Researcher: Which surface does the nanobody cover on this target, the ribosomal subunit interface protein from Anatilimnocola, or possibly one domain of it? Here are the sequences.

Target: MLIQVNTDNHIEGKTSLQDWVRNEVDSSLGRFQPQLTRVEVFLSDVNSHKKSEVDKQCTVEARWSGLDPIAVTKNSPTVEEALAAALDSMIITLDSRIEKLRDAKRHSSMGSGGAEI

Starting nanobody: QVQLQESGGGLVQPGGSLRLSCAASGLTRIVRTMGWFRQAPGKEREFVAMIHINNGRADYADSVKGRFTISRDNGKNTVYLQMDSLKPEDTAVYYCAAGRLFSYRGYDPELFESWGQGTQVTVSS

Predicted complex (target, then binder):
């Protein structure tokens, strides 16, 4: 699984941050391999001059083999919390996608000859 | 709610070994890490070791690298700290902790939401 990390200019510590993000992504999403082929993480400090205390943003984009990418975005007071929230949401979304694919497969395999009122 | 219980502390001579255990209950999928902190008399609580519950990746404080080993059981409900080559400066109350993530800027106790009650380790001649 390829993991890419992008940060804006307002977030310090890029090397240790990148290693940390890769480890957290692998720990959280590694079980979705081999179908999950690429994860891209965007970290930014949005609106640091406003009254908002929720100024760190994390977007996690997951590429699932043969399907459209899924992206989730979370805002939190810290980079750690934003990443944690985004990974939590991605896990739920990926589990839901797996269930929808199983349901669609059952529908397709039933054939289309039945009439339903 | 996560509940943590430590065991295995005691008195040991310098150069000796101890194995601490931390039994967890109520772990949720948002708890991704468990680890050990210690607090010596008159000092702040400090990081010792951590482990990712799902993949087993571990990290250690520099002061214990090569002497301490953190591990987990197959069920991920119990975390162990094997302490070898113990020194008098390892004397402390050892606390098990559980959290969602580690900080990339260090292992701050404030990032851990669940704590055990502690087990005493004493290293003296």

Modeller: It covers two helical stretches of the target, one carrying W20, E24 and S27, the other E80, A84 and D88. The binder's CDR2 meets the first, while CDR1 and CDR3 reach both. Numbering runs sequentially along each chain, without an antibody scheme. Every structure and binding effect here is computed, not measured.

Researcher: What does S103G/E110S do in the binder's CDR3?

Modeller: Predicted affinity rises, and this becomes the baseline. Position 103 gives up its hydrogen bond to target E80, while S110 grazes target E81. The binder's R105 loses its salt bridge to E80, but its R100 gains one to E81, and its N55 and Y104 gain hydrogen bonds to target S27 and S16. Removing a negative charge near an acidic surface may help, as may glycine's flexibility, but neither substitution is tested alone.

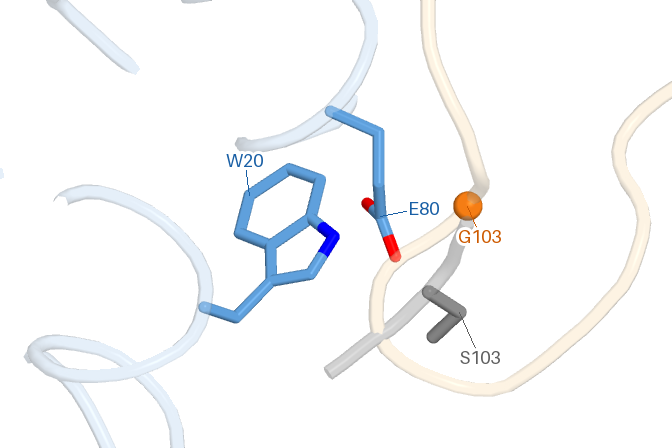
S103G beside target W20 and E80, with the old side chain gray, the new one orange and target residues blue. These views use one predicted model apiece and draw its polar contacts as dashes; the text counts only contacts that most of the models share.

Researcher: And F102Y/G103S on that baseline?

Modeller: That gives a large predicted loss. Both binder positions lightly touch target W20 in the baseline, but the variant has no reliable placement, so there are no new contacts to explain the result.

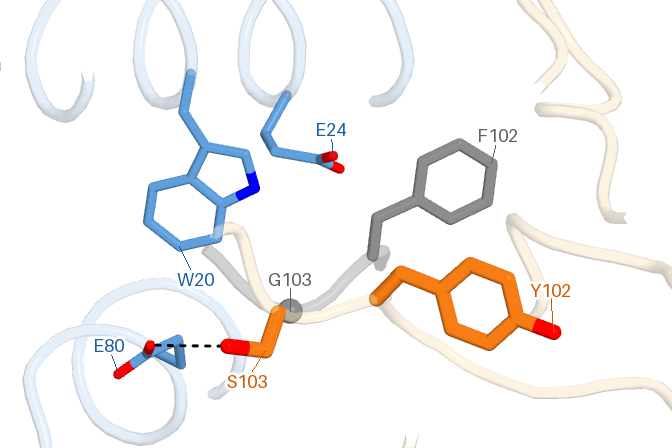
F102Y/G103S with target W20, E24 and E80.

Researcher: What if F102Y is paired with CDR2's R57Y?

Modeller: The pair is predicted to bind worse. The binder's Y102 packs against target W20 and E24 and hydrogen-bonds to N23, but position 57 stops resting on N23, and binder L101 loses its packing on W20. Extra contacts at one position need not improve the whole interface.

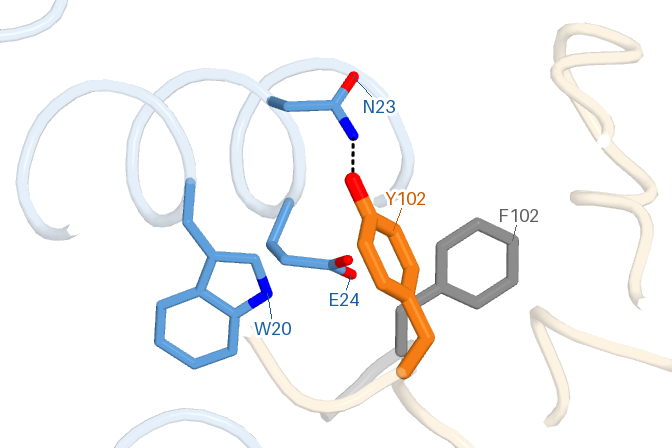
F102Y with target W20, N23 and E24.

Researcher: How does Y104W/S110D fare in CDR3?

Modeller: Predicted affinity falls sharply. The binder's Y104 hydrogen-bonds to target S16 and the backbone of G13 and L17. Tryptophan keeps the packing on target S16, L17, W20 and E80, but lacks the hydroxyl and loses those bonds. D110 restores a negative charge, and binder R100 loses its salt bridge to target E81. Either substitution could be responsible.

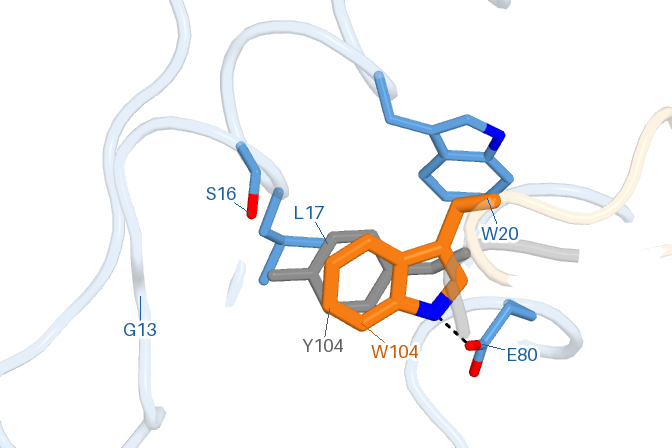
Y104W with target G13, S16, L17, W20 and E80.

Researcher: What about H52N/G103S?

Modeller: It is expected to reduce affinity greatly, and no convincing pose emerges. In CDR2, the baseline's H52 hydrogen-bonds to target E24 and packs on S27, which a smaller asparagine may not manage. Both steps restoring binder S103 fare badly, though each includes another substitution.

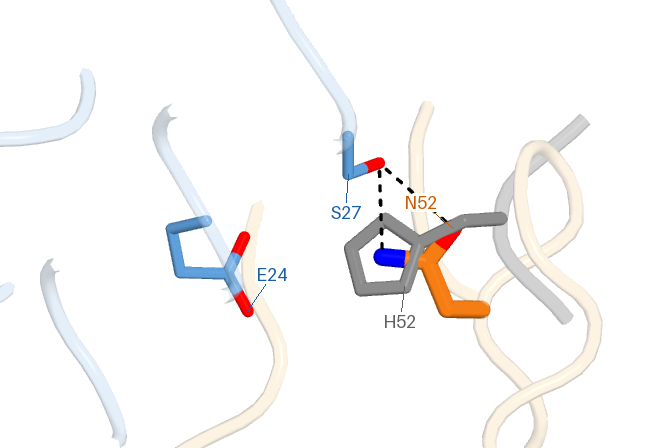
H52N with target E24 and S27.

Researcher: What happens with Y104R/R105S?

Modeller: Predicted affinity falls. The binder's R104 forms a salt bridge with target E80 and still packs on L17 and W20, but the hydrogen bonds to G13, S16 and L17 disappear. Position 105 only brushes E80 either way. The new charge pair may be a poor trade for tyrosine's ring and hydroxyl.

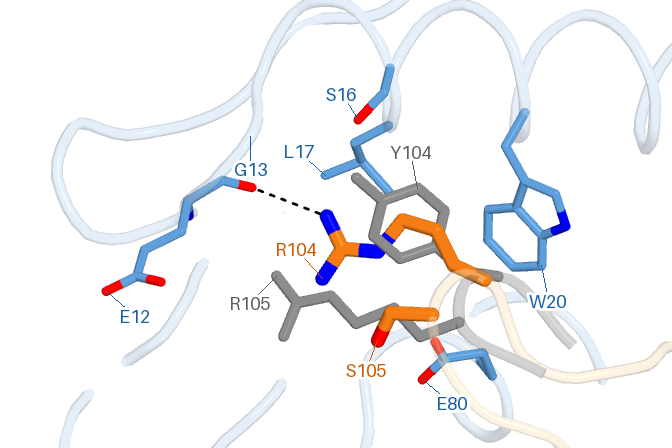
Y104R/R105S with target E12, G13, S16, L17, W20 and E80.

Researcher: And H52Q/F102T?

Modeller: This pair is predicted to diminish binding. The binder's T102 hydrogen-bonds to target W20 and E24, but Q52 only skims E24 and S27, without histidine's hydrogen bond or packing. The ring may fit there better than a flexible amide does.

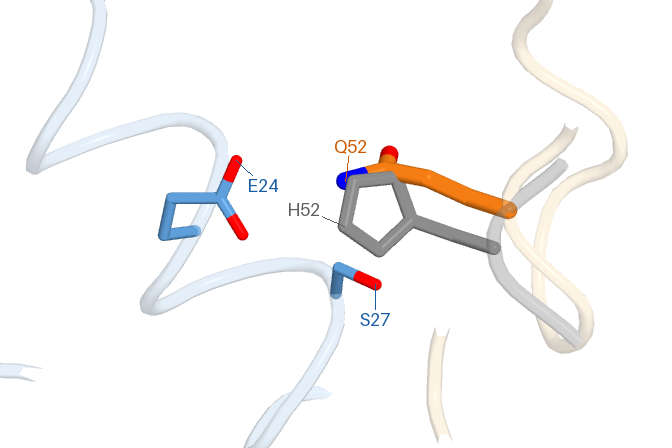
H52Q with target E24 and S27.

Researcher: Where does N54R/L111I lead?

Modeller: To a steep predicted loss, with no dependable pose. In the baseline, binder N54 hydrogen-bonds to the backbone of target S27, and binder L111 grazes E81 and A84. A long, positive arginine might sit badly near target R31, but that is conjecture.

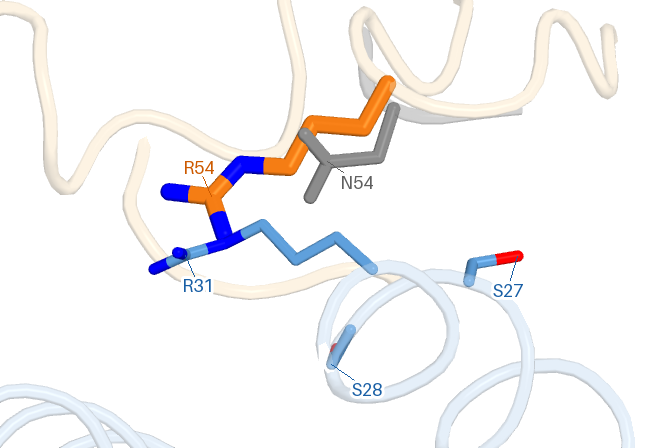
N54R, with the variant laid onto the earlier design's pose, beside target S27, S28 and R31.

Researcher: What is the effect of R100H/F102I in CDR3?

Modeller: It is expected to enhance affinity, and it becomes the baseline. The binder's H100 trades arginine's salt bridges with target E81 and D88 for a hydrogen bond to D88, still packing against it. Binder I102 makes backbone hydrogen bonds to target W20 and E24, and binder L111 settles on E81. Perhaps the loop seats better, though the credit cannot be divided.

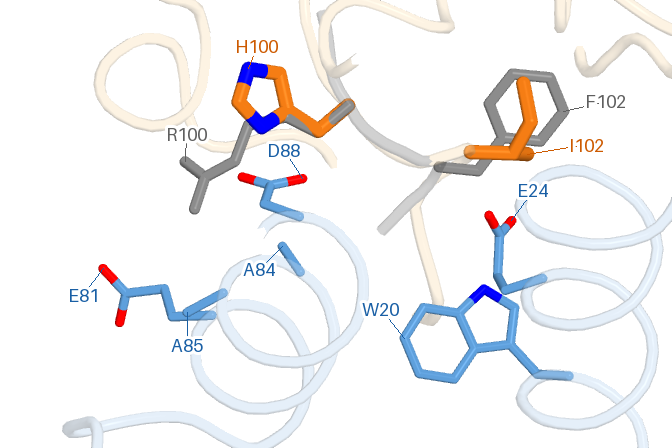
R100H/F102I with target W20, E24, E81, A84, A85 and D88.

Researcher: Then I53W/I102F?

Modeller: The result is a predicted gain, and both substitutions are carried forward. The binder's position 53, in CDR2, has no lasting target contact before or after, and F102 keeps the same backbone bonds. Binder N54 regains its bond to target S27's backbone and L101 its packing on target L83, while binder L111 leaves E81. Tryptophan might shape CDR2 indirectly, but the contacts do not settle the cause.

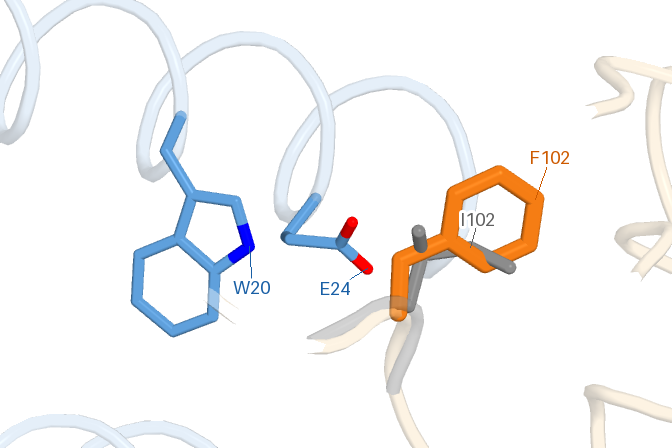
I102F with target W20 and E24.

Researcher: What do the lysines of R57K/R105K do?

Modeller: They are predicted to diminish binding substantially. In this baseline, binder R57 packs on target N23, forms a salt bridge with E24 and hydrogen-bonds to S27, whereas lysine merely brushes N23. Binder position 105 also loses a hydrogen bond to target S16. Charge is unchanged, so arginine's broad, multi-donor tip probably matters at one or both positions.

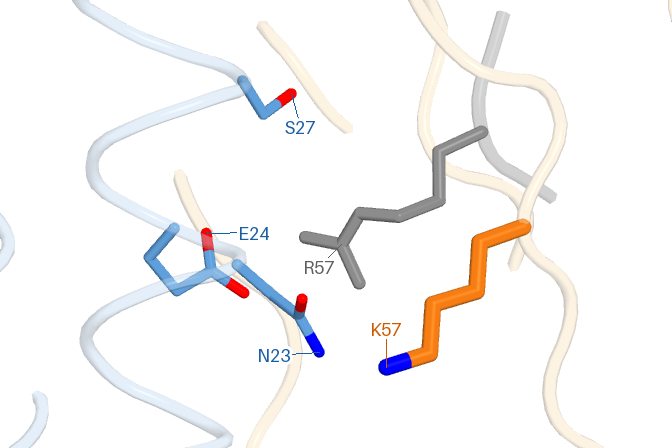
R57K with target N23, E24 and S27.

Researcher: And R57Q/L101N?

Modeller: Predicted affinity falls a long way, and the binder cannot be placed with confidence. Glutamine cannot form the salt bridge to target E24. The baseline's L101 lies across both helices, against target W20, E24, L83 and A84, a largely nonpolar patch that probably suits asparagine poorly.

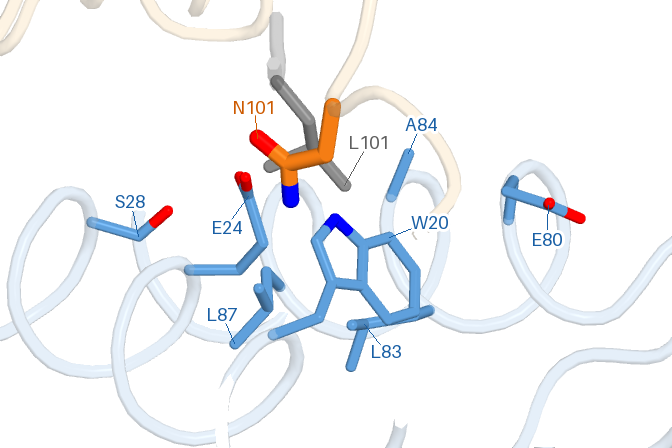
L101N with target W20, E24, S28, E80, L83, A84 and L87.

Researcher: What about R29E/I30F in CDR1?

Modeller: That design is predicted to bind far worse, with no trustworthy pose. The baseline's R29 forms a salt bridge with target D95, despite lying near target R31, and its I30 packs on target D88 and I92. Glutamate could repel D95, and phenylalanine could be too bulky.

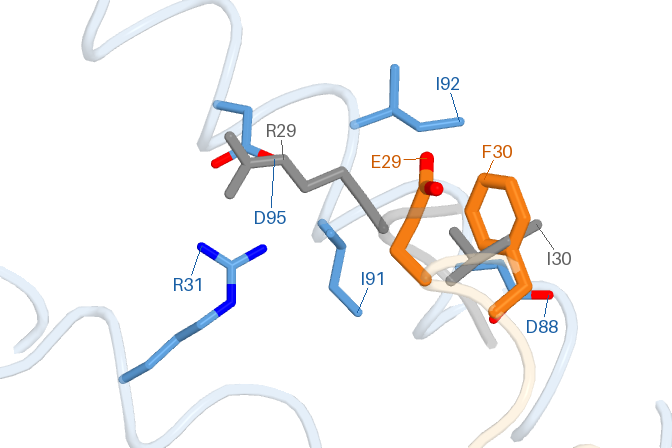
R29E/I30F with target R31, D88, I91, I92 and D95.

Researcher: How does I30M/F102L compare?

Modeller: It brings a large predicted loss and an uncertain placement. Both substitutions stay hydrophobic, so shape may matter: binder I30's compact branch could fit target D88 and I92 better than methionine does. A contribution from L102 cannot be excluded.

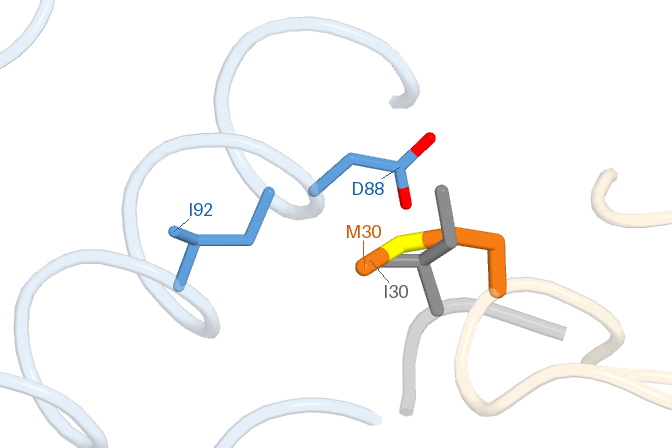
I30M with target D88 and I92.

Researcher: And H52Y/L101D?

Modeller: Predicted affinity falls heavily, again without a credible pose. Aspartate would put a negative charge beside target W20, L83 and acidic E24, while tyrosine may be too large for the place binder H52 occupies by E24 and S27.

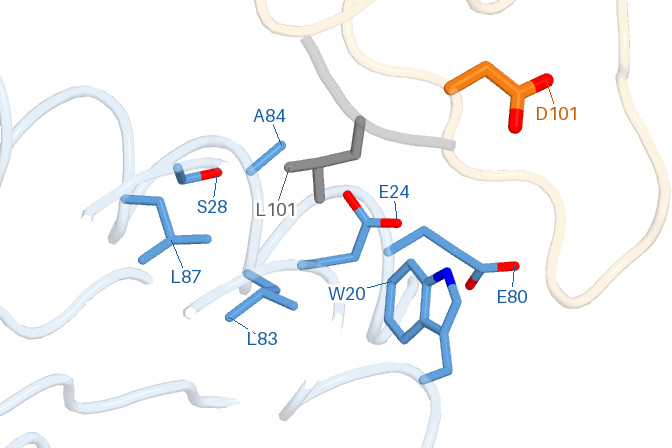
L101D, with the variant laid onto the earlier design's pose, beside target W20, E24, S28, E80, L83, A84 and L87.

Researcher: Which design comes out best overall?

Modeller: The baseline from the I53W/I102F step, which differs from the start by I53W/R100H/S103G/E110S. It is predicted to bind far better than the start, with moderate confidence in the modelled interface.

Final nanobody: QVQLQESGGGLVQPGGSLRLSCAASGLTRIVRTMGWFRQAPGKEREFVAMIHWNNGRADYADSVKGRFTISRDNGKNTVYLQMDSLKPEDTAVYYCAAGHLFGYRGYDPSLFESWGQGTQVTVSS

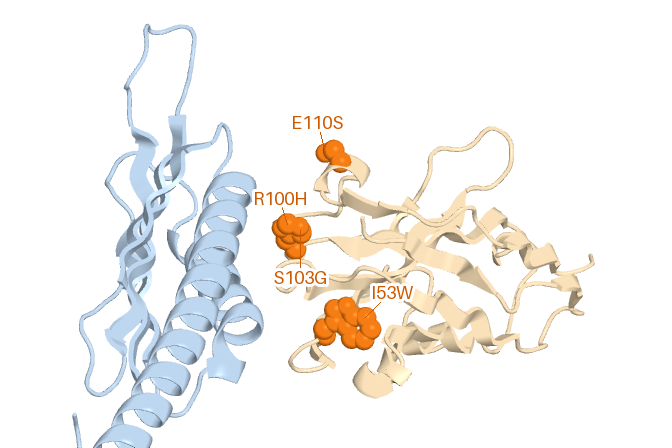
The whole final complex, with the target pale blue, the binder pale orange and side chains that differ from the start as orange spheres.

Researcher: What does this target want from a binder?

Modeller: The predictions favor a hydrophobic center with well-fitted polar contacts around it, though paired substitutions make each preference an inference. In CDR3, that means leucine at 101 between the helices, tyrosine at 104 by target S16, L17 and W20, and histidine at 100 on target D88. The loop does best with F102, whose backbone bonds to the target, alongside G103 and an uncharged S110.

In CDR2, they favor H52 and R57 facing target E24, N54 and N55 by target S27, and W53 without direct contact. In CDR1, binder R29 and R32 pair with target D95 and D88, and branched I30 rests on target I92. They disfavor polar residues at binder position 101, added negative charge near the target's acidic residues, and replacing H52, R57 or Y104, even with something chemically similar.